Design review of a minibinder against a bacterial MarR family transcriptional regulator

The target was a bacterial transcriptional regulator of the MarR family.

Target sequence: MDSIREQLQIFTRRFDSLNSSCCDECCGQQVSMVQSHILFELRKAGTPSMQQVAEELIMDVTTFSRQAKTLEKKGLISRSVSPDDRRVILLALTDEGLRVLRQIDLYMADRIERIFSSMTPFERETVIRSLRLLNDAVIKASCSQHPDTIACCN

Starting binder sequence: SDEDALAAAIIAIMKFVISFLKQELRRVERRLERSRDPEERRELRRQIRRLKRRIQNGMIFVGFLESYLES

The predicted pose of the binder on its target:
């Protein structure tokens, strides 16, 4: 019987593989997995600074700067100096960057749909119900942490 | 939809895993701050790199699922 730790490790590895295949087959292999994540973050944040994106992606600034330069050279992002602070570089998606990101979205949505359709409706509901049981257990455990609050546990 | 509910459930699981990994990262970083043994420091830096990569990969997948839900 596998432990929950083992199942979470397997889950993570399976989705790492899915992430990698995104970039091998999508967009004429224009972007890497890391680069696709940068594009996604720019669409979410609009015109963030380089430091903001590097921090959000948990990436050191030197590595991020190299990736950003590559993406700019490919015409997928633009760089500009912040009008409020000349030391700050802002990043934005170009029209081509938006187009590439939409292709990635469609590819990943197709893969996600294939995963879900490989499950029966009952199996999908089982995952949802399992999460509900976990949420309920968190509430019950919270009441146990505060046994003096009778209204919580009683 | 059924598929939207499943995607949301997977997001919740992934966020839990990411939260656990972030706690472990902070623990290892604090240990590195106190360590003076060069061999221990080198091992702790390797652990930090592995943890950061795992967190980053998890965050990427959560991002794809969140985009899927918004489409």
């Amino acid at each position: 019987m596998d432990s929950i730790r083992e199942q979470l490790q397997i889950f993570t590895r399976r989705f790492d593989s899915l992430n990698s295949s995104c970039c091998d087959e999508c967009c004429g292999q224009q972007v890497s997995m890391v680069q696709s994540h940068i594009l996604f973050e720019l669409r979410k944040a609009g015109t963030p600074s380089m430091q903001q994106v590097a921090e959000e992606l948990i990436m050191d600034v030197t590595t991020f700067s190299r990736q950003a330069k590559t993406l700019e050279k490919k015409g997928l992002i633009s760089r500009s100096v912040s009008p409020d602070d000349r030391r700050v570089i802002l990043l934005a998606l170009t029209d081509e960057g938006l187009r590439v990101l939409r292709q990635i979205d469609l590819y990943m949505a197709d893969r996600i749909e294939r995963i879900f359709s490989s499950m029966t409706p009952f199996e999908r509901e089982t995952v949802i119900r399992s999460l509900r049981l976990l949420n309920d257990a968190v509430i019950k455990a919270s009441c146990s942490q505060h046994p003096d609050t009778i209204a919580c546990c009683n | 939809s059924d598929e939207d509910a499943l995607a949301a459930a997977i997001i919740a699981i992934m966020k839990f895993v990411i939260s656990f990994l972030k706690q472990e990262l902070r623990r290892v970083e604090r240990r590195l701050e106190r360590s003076r043994d060069p061999e221990e420091r080198r091992e702790l830096r390797r652990q930090i790199r592995r943890l950061k990569r795992r967190i980053q990969n998890g965050m990427i997948f959560v991002g794809f699922l969140e985009s899927y839900l918004e489409s």

All structures and effects on binding described here were predicted by computation, and none was measured in a laboratory.

The first design made the mutation K22P in the binder's first helix and gave a predicted loss against the starting binder. K22 had only grazed target I58, whereas the proline variant could not be placed on the target with confidence. With so little contact at stake, the likelier cause was the backbone, since proline lacks the amide hydrogen that a helix needs.

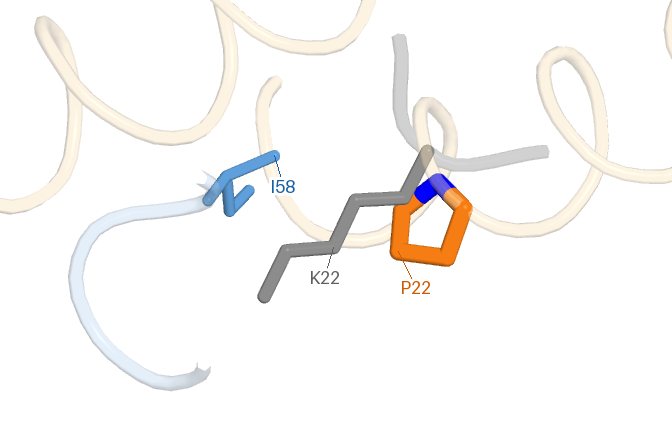
K22P is shown near target I58, with the variant laid onto the earlier design's pose, the old side chain in gray, the new one in orange and target residues in blue. The close-ups each come from a single predicted structure, whose polar contacts are dashed; the description keeps to bonds found in a majority of the models.

Y68E, near the end of the binder's second helix, also produced a predicted loss. The tyrosine had rested against target A109, I112, E113 and F116, and with glutamate the binding mode became uncertain. The mutation probably removed useful cover from a largely hydrophobic patch while bringing a negative charge toward target E113.

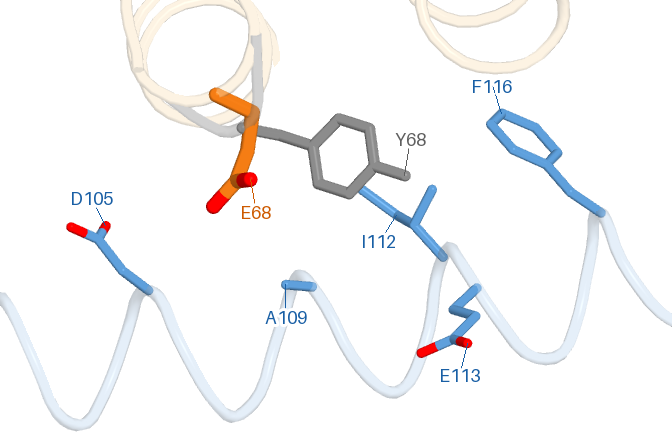
Y68E is shown with target D105, A109, I112, E113 and F116.

Pairing D2Y with M14S led to a predicted loss. Binder D2 had formed a salt bridge with target R124, although it also lay near the like-charged E125, and binder M14 had packed against target F11. No reliable complex emerged. Tyrosine could not supply the charge and serine offered little nonpolar surface, so either mutation could have been responsible.

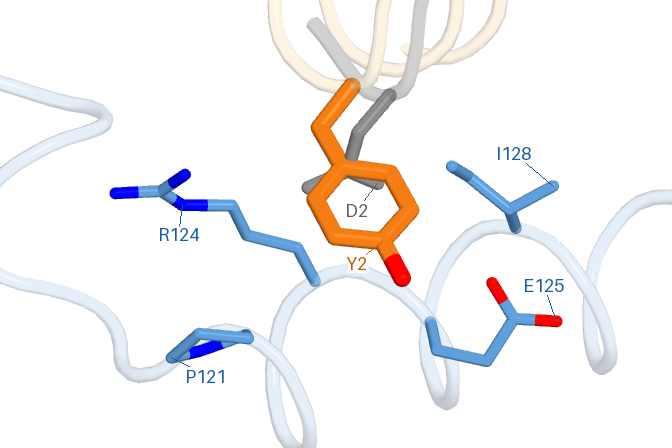
D2Y is shown with target P121, R124, E125 and I128.

The next design combined F61Y and S67A, for a predicted loss. Binder F61 had sat against target F15, L18 and N19, while binder S67 had hydrogen-bonded to target R43 and D105. The variant's position on the target was unresolved. Burying a new hydroxyl at 61 may have been costly, but that could not be separated from removing the hydroxyl at 67.

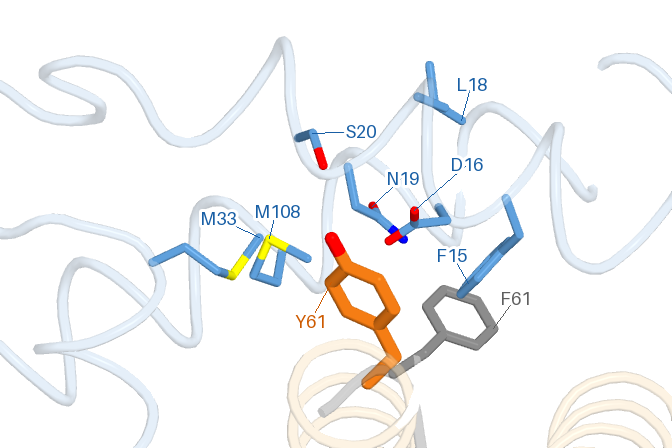
F61Y is shown with target F15, D16, L18, N19, S20, M33 and M108.

A predicted loss followed L6F with K22R, and again no dependable arrangement was found. Binder L6 had nestled among target F116, M119, R124 and V127, where a rigid ring may have fitted less well than leucine. K22R kept the charge at a marginal contact with target I58, making it the less likely cause, though it was not tested alone.

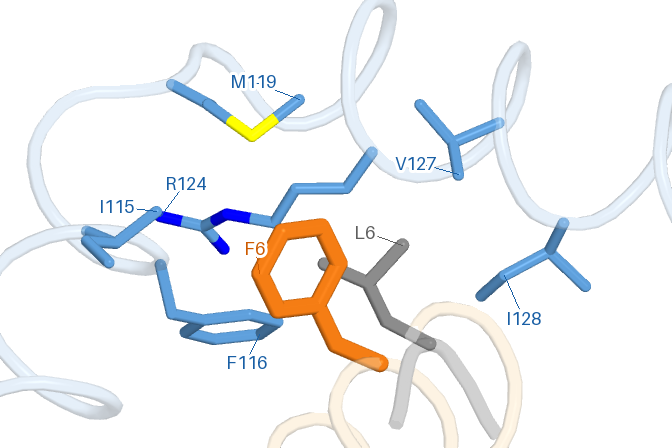
L6F is shown with target I115, F116, M119, R124, V127 and I128.

D2E together with I13E came out as a predicted loss, with no trustworthy model of the complex. Glutamate at binder position 2 retained the charge that had paired with target R124. Binder I13 had only brushed target L8, so its contacts explained little, but a charge in place of a hydrophobic side chain may have disturbed the interface or the binder's own core.

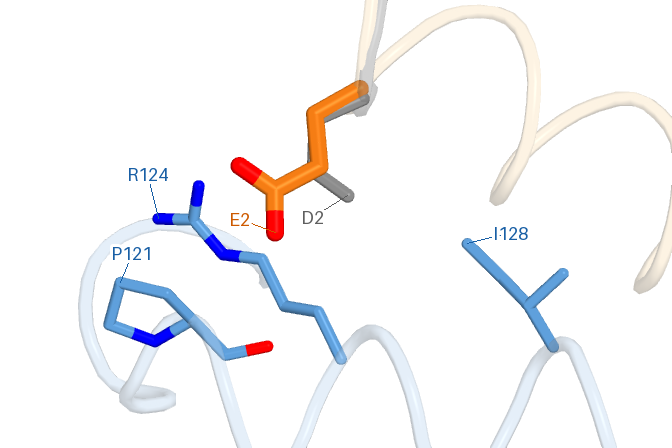
D2E is shown with target P121, R124 and I128.

L6H and G63P together returned a predicted loss. Binder L6 had occupied the mostly nonpolar site around target F116, M119 and V127, and binder G63 had scarcely reached target F40. The new residues could not be located reliably. A polar ring in that site and a proline within the second helix were both plausible liabilities.

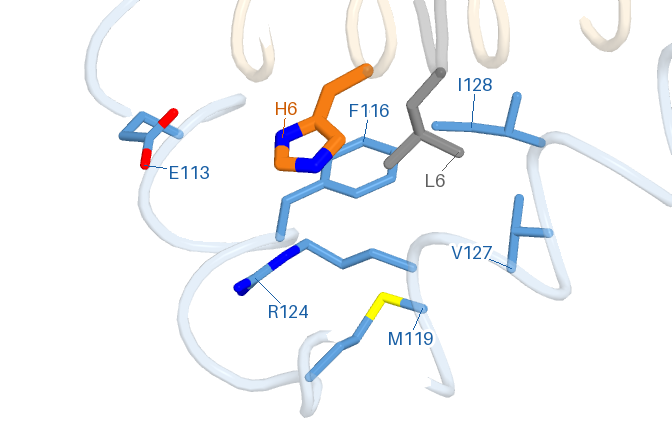
L6H is shown with target E113, F116, M119, R124, V127 and I128.

G63Y with S67A brought a large predicted gain. Where glycine had hardly met target F40, the tyrosine packed against it. Alanine at 67 gave up the hydrogen bonds to target R43 and D105 and kept only a faint contact with D105. The first helix also changed partners: binder E3, L6 and I13 picked up target R124, I128 and L131 respectively, while binder A12, M14 and V17 lost target L131, F11 and L8.

Filling the space beside target F40 with an aromatic ring, which probably also steadied the helix relative to glycine, was an appealing explanation. Neither mutation was tested alone, however, so the credit belonged to the pair. Both were carried forward as the best design so far.

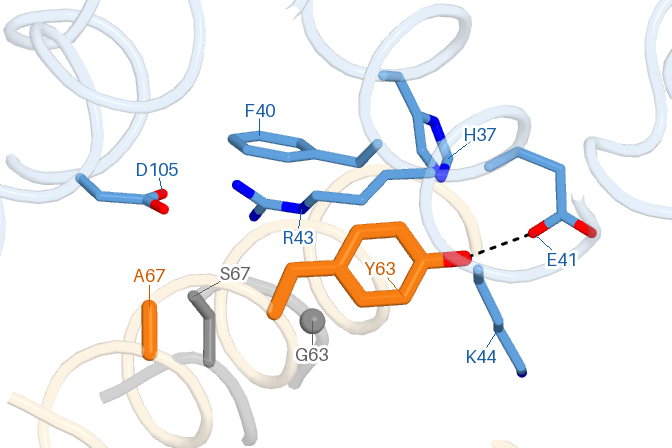
G63Y and S67A are shown with target H37, F40, E41, R43, K44 and D105.

On that background, E3N made no clear difference to predicted binding. Binder E3 had packed against target F116 and R124 while lying close to the like-charged E113. Asparagine hydrogen-bonded to E113 and kept F116 but no longer packed on R124. Relief of the repulsion may have been offset by the lost contact, and the mutation was not kept.

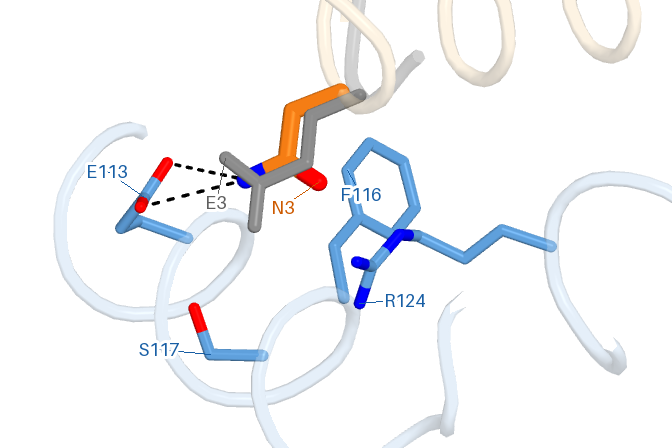
E3N is shown with target E113, F116, S117 and R124.

Combining D2E with F61M resulted in a predicted loss against the best design so far. Binder E2 preserved the salt bridge to target R124, and M61 touched target F11 as well as the F15 that phenylalanine had contacted. Elsewhere, binder I10, M59 and F64 gained packing on target F11, I58 and M33 respectively. Binder E3 and K22 lost target R124 and I58, and binder Q56 lost a hydrogen bond to the backbone of target L57. These exchanges did not clearly explain the result, although flexible methionine may have been a poorer partner for target F15 than an aromatic ring.

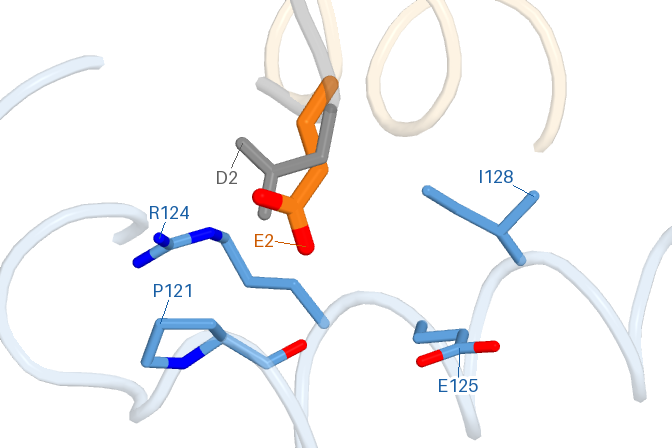
D2E is shown with target P121, R124, E125 and I128.

L6Y with I13M caused a large predicted loss and left the binding mode undefined. Binder L6 had been surrounded by target F116, M119, R124, V127 and I128, and binder I13 had packed on target L131. Like phenylalanine and histidine before it, tyrosine at 6 belonged to a losing design. This suggested a site shaped for leucine, though each ring had arrived with another mutation.

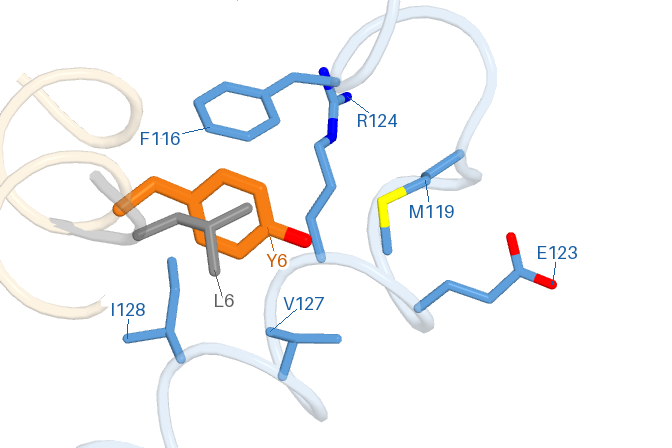
L6Y is shown with target F116, M119, E123, R124, V127 and I128.

The single mutation A5E yielded a predicted gain. Binder A5 had just skimmed target I128, whereas glutamate packed against it and formed a salt bridge with target R132, which apparently outweighed the nearby negative charge of target E125. Binder I13 also gained target L134 and N135, and binder F61 gained target F11. A5E joined G63Y and S67A in the best design so far.

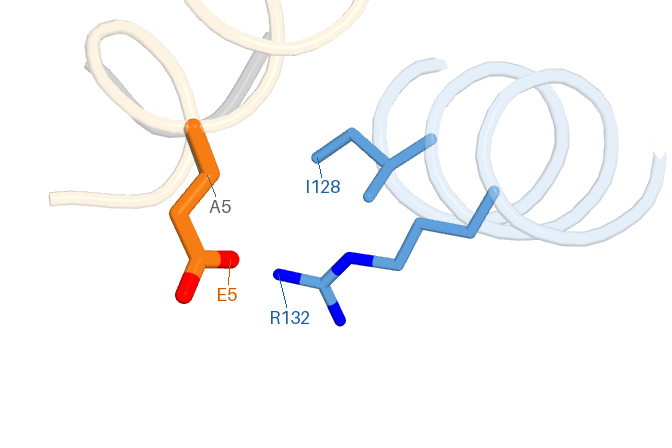
A5E is shown with target I128 and R132.

N57Q and L65K together incurred a large predicted loss. Binder N57 had hydrogen-bonded to target D16 and made a backbone hydrogen bond with target N19, while binder L65 had packed on target I112. The variant had no reliable placement. The longer glutamine may have upset the hydrogen-bond geometry, or lysine may have put a charge on a hydrophobic contact.

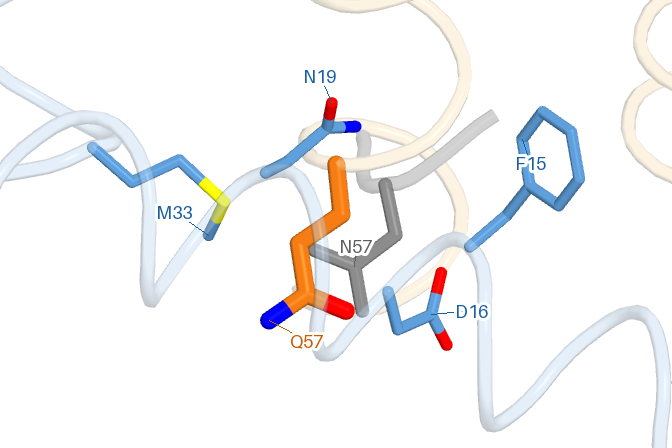
N57Q is shown with target F15, D16, N19 and M33.

For A7F with Y63M, the result was a large predicted loss and an uncertain complex. Binder A7 had lain against target F116, possibly with no room for a ring. In the best design so far, binder Y63 had packed on target F40 and R43 and hydrogen-bonded to R43 and D105. Methionine could reproduce neither its flat surface nor its hydroxyl, so both mutations were suspect.

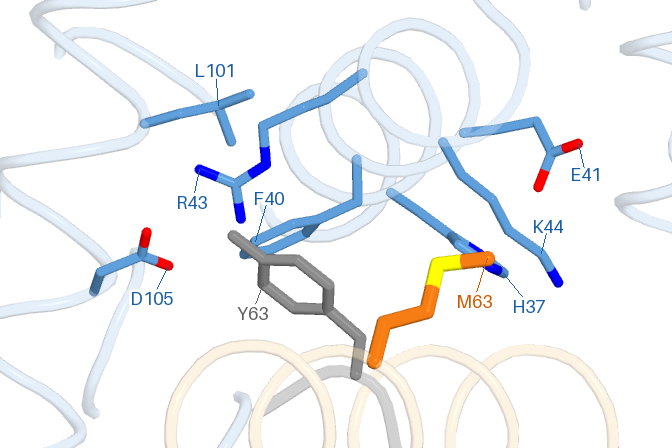
Y63M is shown with target H37, F40, E41, R43, K44, L101 and D105.

E5M with A7L likewise gave a large predicted loss, without a credible docked structure. Methionine could not maintain binder E5's salt bridge to target R132, and leucine added bulk where binder A7 had met target F116. Since the binder had already docked with alanine at 5, crowding at 7 seemed the likelier cause, consistent with the A7F design but not isolated.

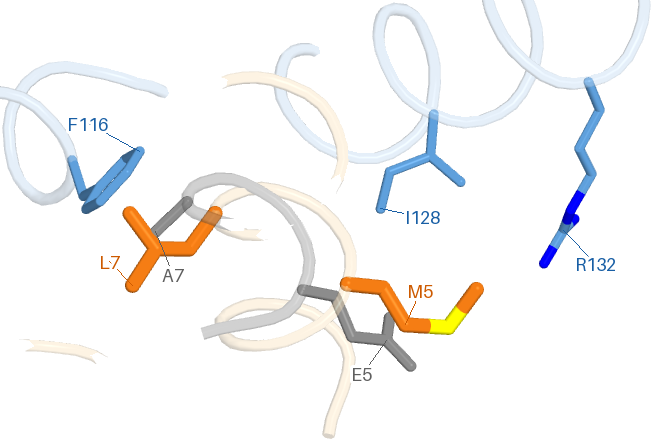
E5M and A7L are shown with target F116, I128 and R132.

I13F with F16W delivered a predicted gain. Binder F13 kept the isoleucine's packing on target L131 and L134 but not N135, and binder W16 packed on target V138 as phenylalanine had. Binder K22 lost its contact with target I58. The contacts alone did not explain the gain, though larger rings may have covered this hydrophobic stretch more fully. Both mutations were kept.

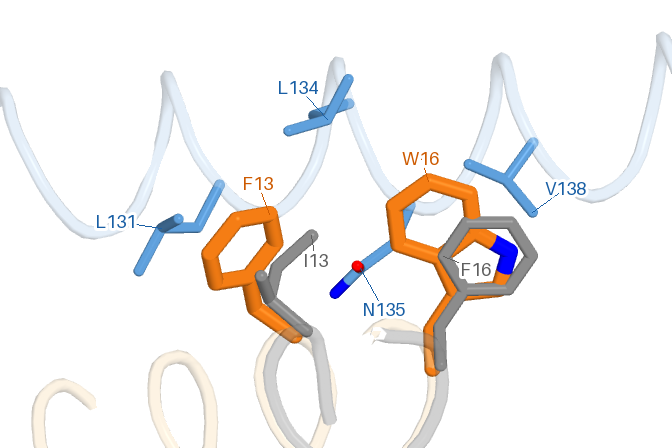
I13F and F16W are shown with target L131, L134, N135 and V138.

That design was the best overall, carrying A5E, I13F, F16W, G63Y and S67A. It showed a large predicted gain over the start and a confidently modelled interface.

Final binder sequence: SDEDELAAAIIAFMKWVISFLKQELRRVERRLERSRDPEERRELRRQIRRLKRRIQNGMIFVYFLEAYLES

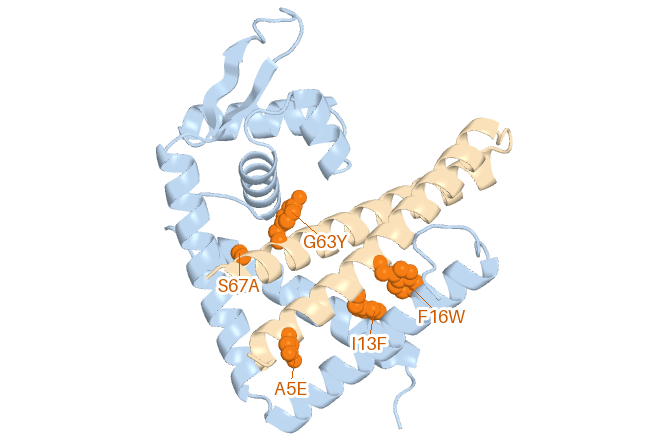
The whole final complex is shown with the target in pale blue, the binder in pale orange and the side chains that differ from the start as orange spheres.

The predictions favored a hydrophobic face on both binder helices, edged with matched polar groups. On the first helix, that meant leucine at 6 among target F116, M119, V127 and I128, a small alanine at 7, isoleucine at 10 against target F116 and L131, and aromatic residues at 13 and 16 over target L131, L134 and V138. Acidic residues at 2 and 5 paired with target R124 and R132, while position 3 accepted glutamate or asparagine.

On the second helix, the predictions favored tyrosine at 63 beside target F40, together with alanine at 67. In the final model that tyrosine also packed on target H37 and hydrogen-bonded to target E41. The best design retained asparagine at 57 for target D16 and N19, phenylalanines at 61 and 64 against target F15 and M108 respectively, leucine at 65 on target I112, and tyrosine at 68 over target I112 and F116.

The predictions disfavored proline within the helices, charges on hydrophobic contacts, rings at 6, bulk at 7 and replacement of F61. Only K22P and Y68E were isolated as predicted losses, so the other cautions rested on paired mutations.